# Reading a Binding Surface: A Nanobody on a PsbP-Domain Protein

## The surface the binder covers

The surface in question is mostly greasy, with charge at one edge. Its centre is F77, in a loop that runs on through P78, G79, G80 and G81. Beside it lie the strand residues V73, F75 and F159, and a second loop, S51 to R54, adds P52 and M53. A helix carrying A85, N86 and R89 borders the patch, with M133 nearby. The target is a bacterial PsbP C-terminal domain-containing protein.

Target sequence: MKNIILLWPFLLLACSGQSSEQTPETRRSDSSAGSLTWEAPAGWVEESPSSPMRKAQFSLPRAENDTEDGSVVLFHFPGGGSAQANLQRWYGQFKQPDGRSSADVADIKQSTVNGLKQTTVELTGTFLFKQNMMSQNATEKPNFKMLAAVIETNSGPWFVKCVGPEKTVGKWQSSFDEFLATLKM

The binder is a nanobody, a single antibody domain that meets its target mainly through three loops, CDR1 to CDR3. Residues are numbered sequentially along each chain.

Starting binder sequence: QVQLVETGGGLVQAGGSLRLSCAASGRTSSIGTMAWFRQAPGTEREFVALISRSGGTVYADSVKGRFVISRDNDKNMAYLQMNSLKSEDTAIYYCGAIGKDSGFSPNVEEIVAYWGQGTQVTVSS

In silico complex, binder last:
Amino acid sequence: MKNIILLWPFLLLACSGQSSEQTPETRRSDSSAGSLTWEAPAGWVEESPSSPMRKAQFSLPRAENDTEDGSVVLFHFPGGGSAQANLQRWYGQFKQPDGRSSADVADIKQSTVNGLKQTTVELTGTFLFKQNMMSQNATEKPNFKMLAAVIETNSGPWFVKCVGPEKTVGKWQSSFDEFLATLKM
Amino acid sequence: QVQLVETGGGLVQAGGSLRLSCAASGRTSSIGTMAWFRQAPGTEREFVALISRSGGTVYADSVKGRFVISRDNDKNMAYLQMNSLKSEDTAIYYCGAIGKDSGFSPNVEEIVAYWGQGTQVTVSS
């Protein structure tokens, strides 16, 4: 007779009771040594990050008569890369109604904040939205605005991207600048 | 031009293991990060794991602790060791390669420059 020892590994840690519930007023910082920290401005609606690359994700409530909220994503990509390649990618997501290139109309500034180099980009135009990465055509969203930043750190670049209808992004532009001022190692 | 070929898929019982391989050929010096994705019938393709040329990794929450991505830069290979497989892991698994000079996106799929044809993994209960 074969004795079968049925050892059920008690692997089910109760998944509930987990991570403390995050409130809109509570600022969350990544406590890992050498990691970037941030503080969310008042009125930004925090969302659960929708992918492992997203360190934080927010919605910006829409301005009157706009049809969608703004979006803010903070993300980090291991293995480095160049800020310039990312700027070129972002420019390619916008088209100008007058036919100029987005690179020529973008407002780019460089600064040092909390000891970190920041390159910021402000750009308005028609946003080329793709629902499916295999799609050959983009949905054009006129009168959209992007505020974005590349933050250079000793652990590689971090990215902040805000996109939405121009009036909505404009409503939140001072809070976006506030958010960038909170970024530190 | 880069070509990617996946191998190692198959049928396995729940709790079992498989090791997927992705062989890159062609202009492999242009490859930076390599990644695995998967797609079950009737769903969108989803990110599984990535590994940078320097060895930095990111995993989807659904596979973290069970799957291990690795690479051999000299052989232009990426590997996905899949342990403690569940029926939910049944999918076509795709290898993807990102160009070394690519921009970044929190949606990794949109920056993938080259795709393999996929290999089926089926986990039976």

In the starting model, CDR3 does most of the work. F104 and I111 lie against F77, P106 and V108 face the S51–R54 loop, and E110 pairs with R89. L50 and V58 of CDR2, with F47 of the framework, cover P52, M53 and P78.

Every structure and every binding effect described here is computed, from a prediction model's scoring of the interface, and none is measured. Each candidate carries one new mutation on the current lead, so it is worth guessing each outcome before reading on.

## CDR3 at the strands and the glycine loop

The first candidate is P106V. In CDR3, P106 hydrogen-bonds through its backbone to the target's S51 and packs against R54, V73 and F75. Predicted affinity for the target after P106V: much reduced, so the starting design remains the current lead. The model no longer settles on a trustworthy placement. Valine lacks proline's rigid ring, and the loop may need that restraint to hold its shape.

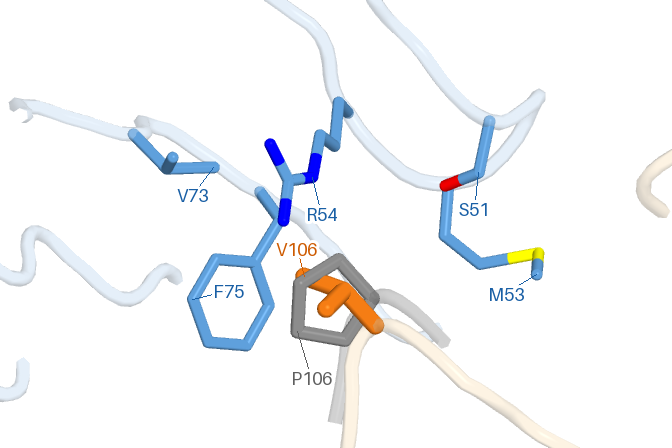
P106V, with the old side chain in gray, the new one in orange and the target's S51, M53, R54, V73 and F75 in blue. Throughout, dashed lines are the polar contacts of just the one model drawn; the text counts only contacts that most of the models share.

Next comes F104L, also in CDR3. F104 packs on the target's F77, G80, G81 and F159, while its backbone hydrogen-bonds to N86. Regarding the target, the F104L variant is predicted to be a better binder than the current lead, and it becomes the new one. L104 keeps F77, G81 and the backbone bond to N86, and the binder's N107 gains a hydrogen bond to R54. Perhaps a smaller, flexible nonpolar side chain suits this spot better than a bulky ring.

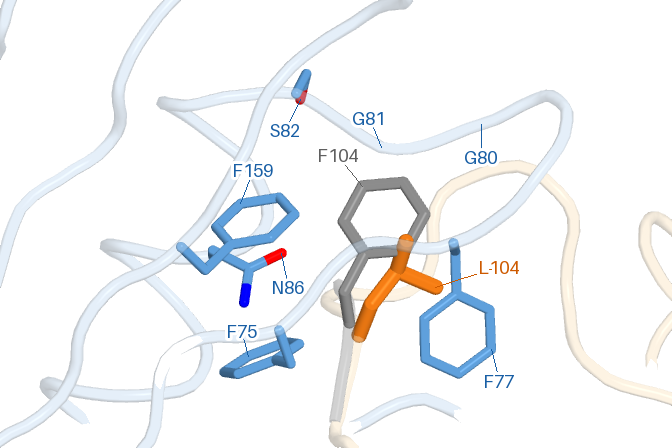
F104L beside the target's F75, F77, G80, G81, S82, N86 and F159.

## CDR3 at the helix edge and the methionine loop

E110I changes a charged CDR3 residue. E110 forms a salt bridge with the target's R89 and packs on M133. In terms of binding the target, E110I presumably makes the binder far inferior to the current lead, which stays in place. No reliable pose emerges. Isoleucine's side chain can neither pair with a charge nor form a hydrogen bond, a likely handicap at this polar edge.

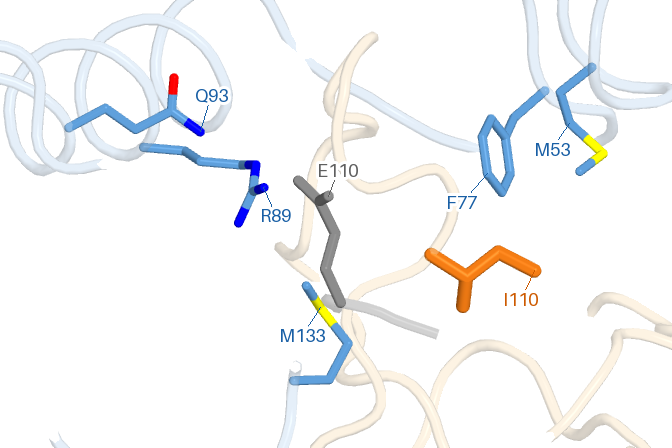
E110I laid onto the earlier design's pose, near the target's M53, F77, R89, Q93 and M133.

V108I adds a single carbon to a CDR3 side chain that packs on the target's M53 and F77. Introducing V108I into the binder is predicted to lower its affinity for the target sharply, and the lead is kept. Yet I108 still touches M53 and F77, and L104 even gains contact with F159. The contacts do not explain the drop; a tight fit around valine is only a possibility.

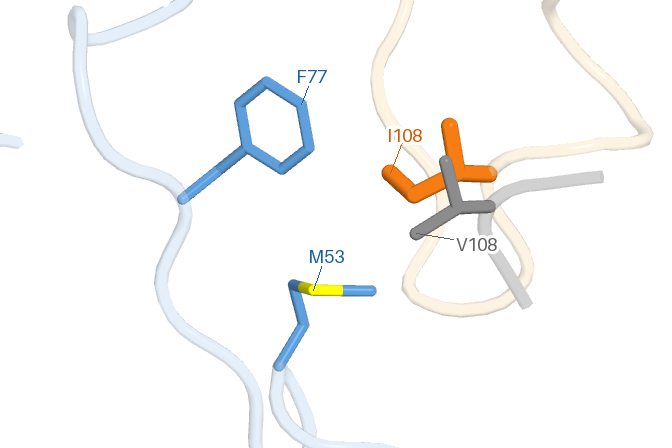
V108I against the target's M53 and F77.

I111A trims another CDR3 residue. I111 packs on the target's F77 and R89. Scoring of I111A against the target places it far below the current lead in predicted binding, so I111 stays. The modelled complex loses its definition. Alanine offers much less nonpolar surface to lay against F77, which probably costs the loop an anchor.

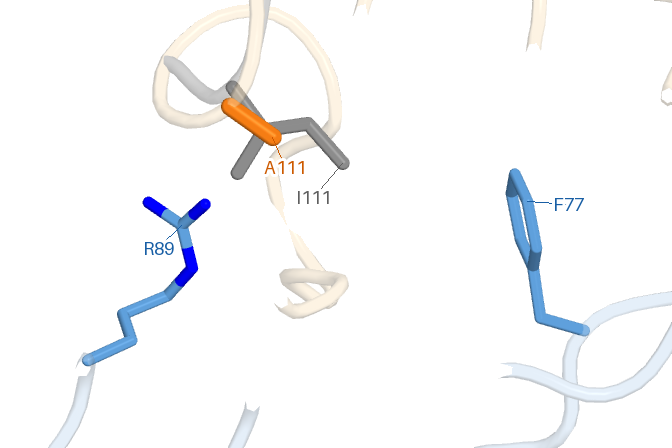
I111A beside the target's F77 and R89.

P106I returns to the proline, whose backbone still bonds to the target's S51 and whose ring now rests on R54 and F75. P106I is expected to weaken the complex with the target severely, and the lead is unchanged. Again the prediction offers no dependable pose. Isoleucine is larger than valine but equally without proline's ring, so added bulk does not appear to replace the lost rigidity.

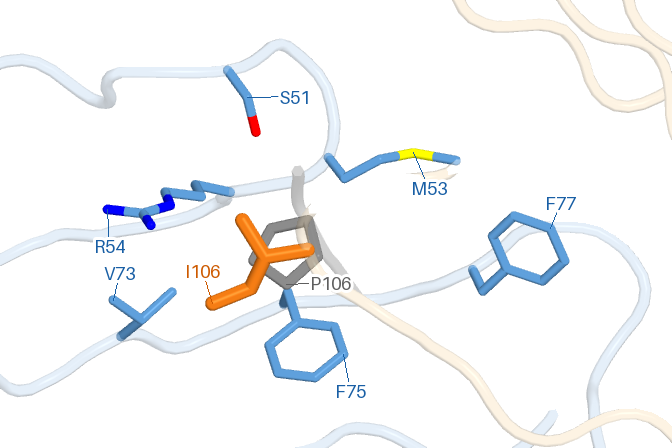
P106I near the target's S51, M53, R54, V73, F75 and F77.

## CDR2 over the proline

L50H moves to CDR2, where L50 packs on the target's F77 and P78. Predicted affinity for the target after L50H: strongly reduced, and L50 is retained. H50 still packs on F77 but no longer on P78. Histidine is more polar than leucine, and probably a poorer match for this greasy patch.

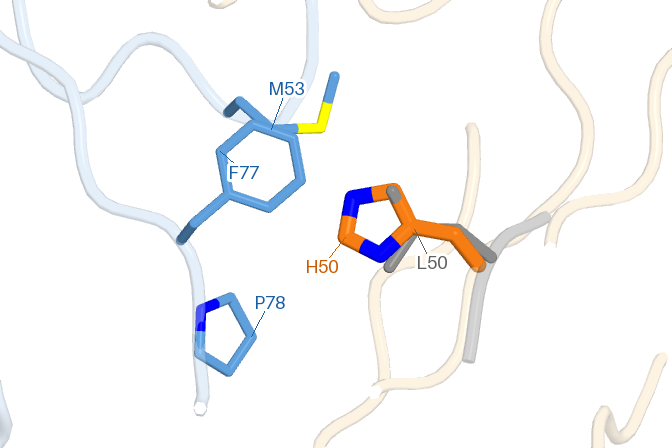
L50H beside the target's M53, F77 and P78.

## CDR3 from the helix to the far loop

G103N gives a side chain to a CDR3 glycine that only grazes the target's A85, N86 and R89. Regarding the target, the G103N variant is predicted to be a much worse binder than the current lead, which stands. N103 does pack on all three helix residues, and L50 and L104 gain contacts with M53 and F159. However, N107 loses its hydrogen bond to R54, and I111 its packing on R89. Burying a polar side chain here may cost more than the new contacts return.

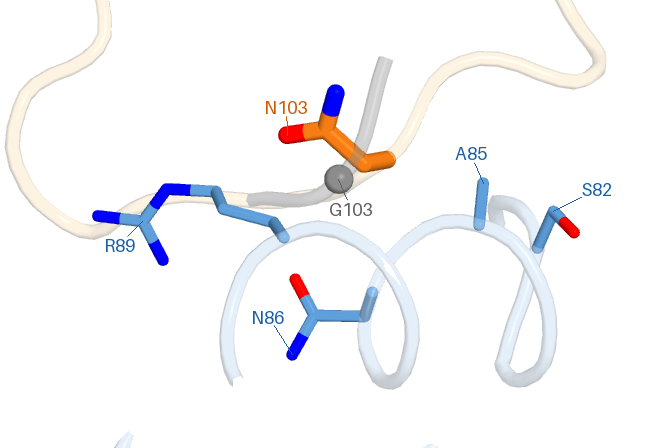
G103N beside the target's S82, A85, N86 and R89.

E110R reverses the charge at position 110, where the glutamate holds its salt bridge to the target's R89 and packs on M133. In terms of binding the target, E110R presumably makes the binder superior to the current lead, and it is carried forward. The salt bridge is gone, as is N107's bond to R54, but the side chain of R110 hydrogen-bonds to the backbone of K130 and keeps the packing on M133. Arginine's long, polar side chain may make up for the lost pairing.

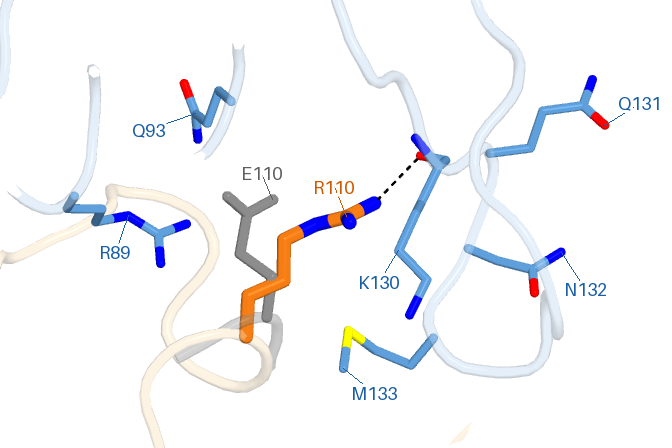
E110R near the target's R89, Q93, K130, Q131, N132 and M133.

L104Y puts an aromatic ring back at position 104. L104 packs on the target's F77, G81 and F159, with its backbone bonded to N86. Introducing L104Y into the binder is predicted to lower its affinity for the target markedly, so leucine stays. Y104 retains all of those contacts and adds G80, so the contacts do not account for the loss. The ring's bulk may be the problem, in keeping with the earlier change from phenylalanine to leucine.

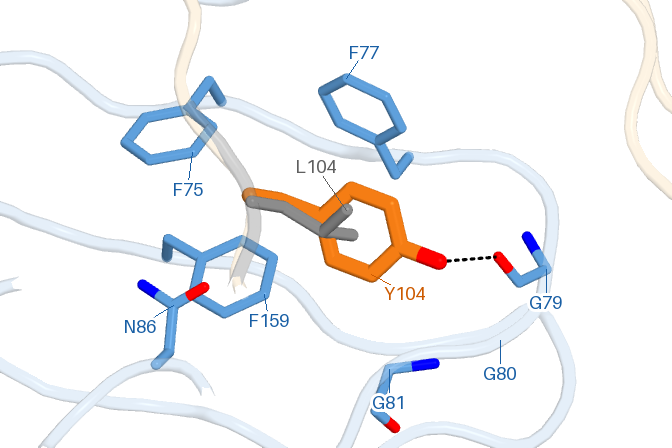
L104Y beside the target's F75, F77, G79, G80, G81, N86 and F159.

I111Q keeps much of the side chain's length but makes it polar. I111 packs on the target's F77 and R89. Scoring of I111Q against the target places it far below the current lead in predicted binding, and I111 is kept. Q111 merely skims R89 and leaves F77; S54 gains a hydrogen bond to the backbone of G79, while L50 loses P78. As with alanine, nonpolar surface against F77 appears to be what is missing.

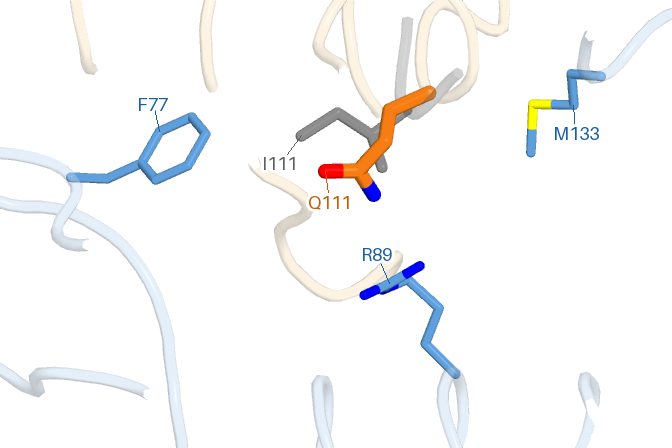
I111Q near the target's F77, R89 and M133.

G103M tries a long nonpolar side chain where glycine lightly brushes the target's A85, N86 and R89. G103M is expected to leave the strength of the complex about the same, so the lead keeps its glycine. M103 packs on all three helix residues, and the backbones of K100 and S102 bond to those of G81 and S82. Against that, P106 loses its backbone bond to S51, and L50 and V108 lose F77. Gains and losses may roughly cancel.

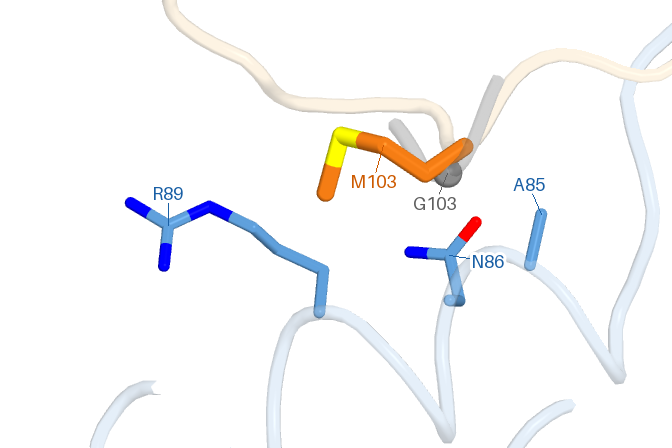
G103M against the target's A85, N86 and R89.

## CDR2 and CDR1 around the glycine loop

S52I replaces a small polar CDR2 residue that packs on the target's P78. Predicted affinity for the target after S52I: essentially unchanged, and the lead stays as it is. I52 packs on F77 and G80 instead, while L50 loses P78, R110 loses M133 and I111 loses F77. The added nonpolar surface may simply be offset by contacts given up elsewhere.

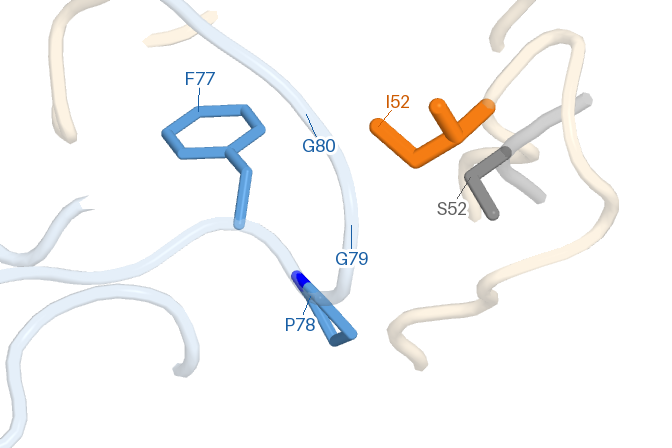
S52I beside the target's F77, P78, G79 and G80.

T33Y enlarges a CDR1 residue that makes only slight contact with the target's G79. Regarding the target, the T33Y variant is predicted to be a better binder than the current lead, and it takes over that role. Y33 packs on F77 and P78, and its side chain hydrogen-bonds to the backbone of P78 and G80; L50 gives up P78. Tyrosine suits a place like this because it joins a broad aromatic face to a polar hydroxyl.

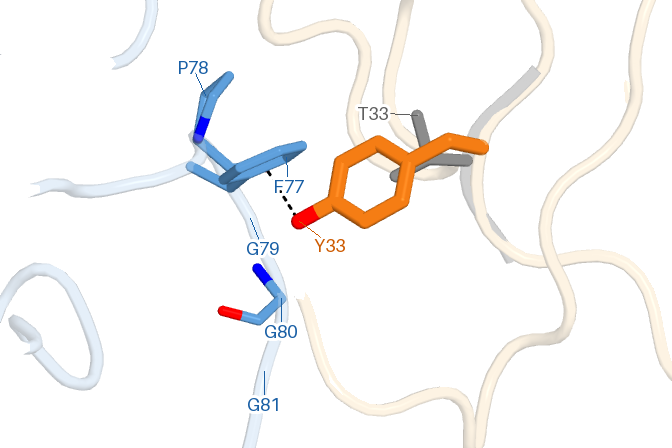
T33Y near the target's F77, P78, G79, G80 and G81.

## The CDR3 edge, CDR2 and the helix revisited

R110L removes the charge from position 110, whose arginine side chain hydrogen-bonds to the backbone of the target's K130. In terms of binding the target, R110L presumably makes the binder far inferior to the current lead, so R110 remains. The model finds no pose it can support. Leucine cannot form that hydrogen bond, and, like isoleucine before it, brings only nonpolar surface to a polar edge.

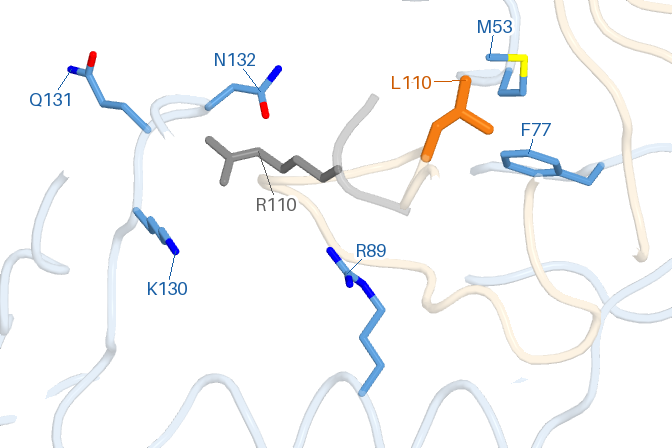
R110L laid onto the earlier design's pose, near the target's M53, F77, R89, K130, Q131 and N132.

L50H is tested again, now alongside Y33, with L50 packing on the target's F77. Introducing L50H is once more predicted to lower affinity for the target greatly, and leucine is kept. This time the placement itself becomes uncertain. Histidine's greater polarity remains a plausible reason.

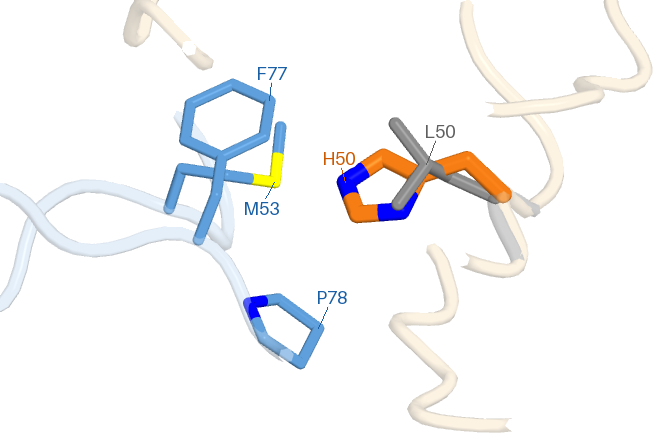
L50H laid onto the earlier design's pose, near the target's M53, F77 and P78.

G103S adds a small polar side chain to the glycine that skirts the target's A85, N86 and R89. Scoring of G103S against the target places it far below the current lead in predicted binding, and G103 stays. S103 packs on all three residues and hydrogen-bonds to R89, but R110 loses its bond to the backbone of K130. That loss may matter, as may the cost of burying a polar group.

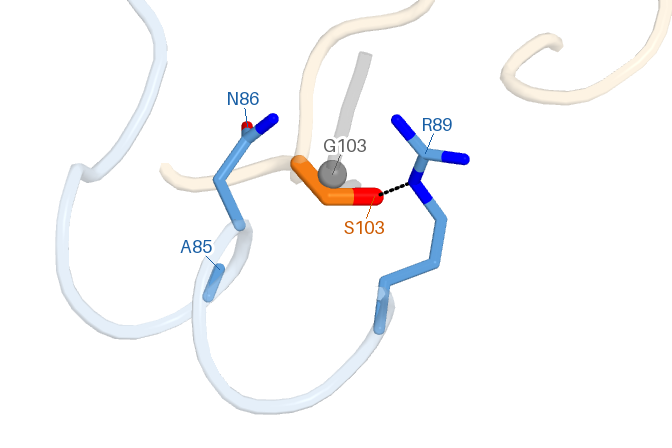
G103S beside the target's A85, N86 and R89.

## The resulting design

The best design overall is therefore the lead carrying F104L + E110R + T33Y, predicted to bind far better than the starting nanobody.

Final binder sequence: QVQLVETGGGLVQAGGSLRLSCAASGRTSSIGYMAWFRQAPGTEREFVALISRSGGTVYADSVKGRFVISRDNDKNMAYLQMNSLKSEDTAIYYCGAIGKDSGLSPNVERIVAYWGQGTQVTVSS

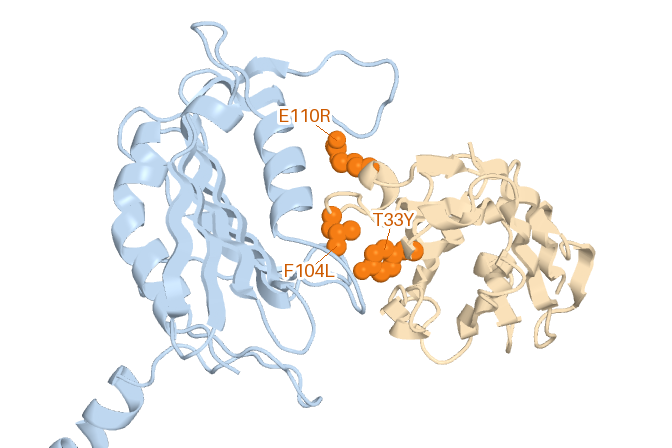
The whole final complex, with the target in pale blue, the binder in pale orange and the side chains changed from the start as orange spheres.

## What this target wants from a binder

The predictions favor a nonpolar core facing F77 and its neighbours. At position 111, isoleucine is preferred to both alanine and glutamine, which suggests a need for size and greasiness together. At 50, leucine is preferred to histidine in two different backgrounds. At 104, leucine is favored over phenylalanine and tyrosine, so large rings look best avoided there. Valine at 108 is preferred to isoleucine, though the contacts do not show why.

Proline at 106 appears valuable beyond its packing, since neither valine nor isoleucine replaces it. At 110, beside R89 and K130, the predictions favor a side chain that can carry charge and hydrogen-bond: arginine ranks above glutamate, while isoleucine and leucine both fare badly.

Near the glycine loop, tyrosine at 33 is favored over threonine, pairing aromatic packing on F77 and P78 with hydrogen bonds to the loop's backbone. Position 52 seems permissive, with serine and isoleucine about level.

Position 103 carries a caution. Asparagine and serine gain contacts with the helix yet are predicted to bind much worse, while methionine only matches glycine. These were tried in different backgrounds, so the comparison is loose, but polar side chains look unwise there, and more contact is not by itself a better interface. F47 and V58 cover P52 and M53 throughout but were never varied, so their importance remains untested even in the model.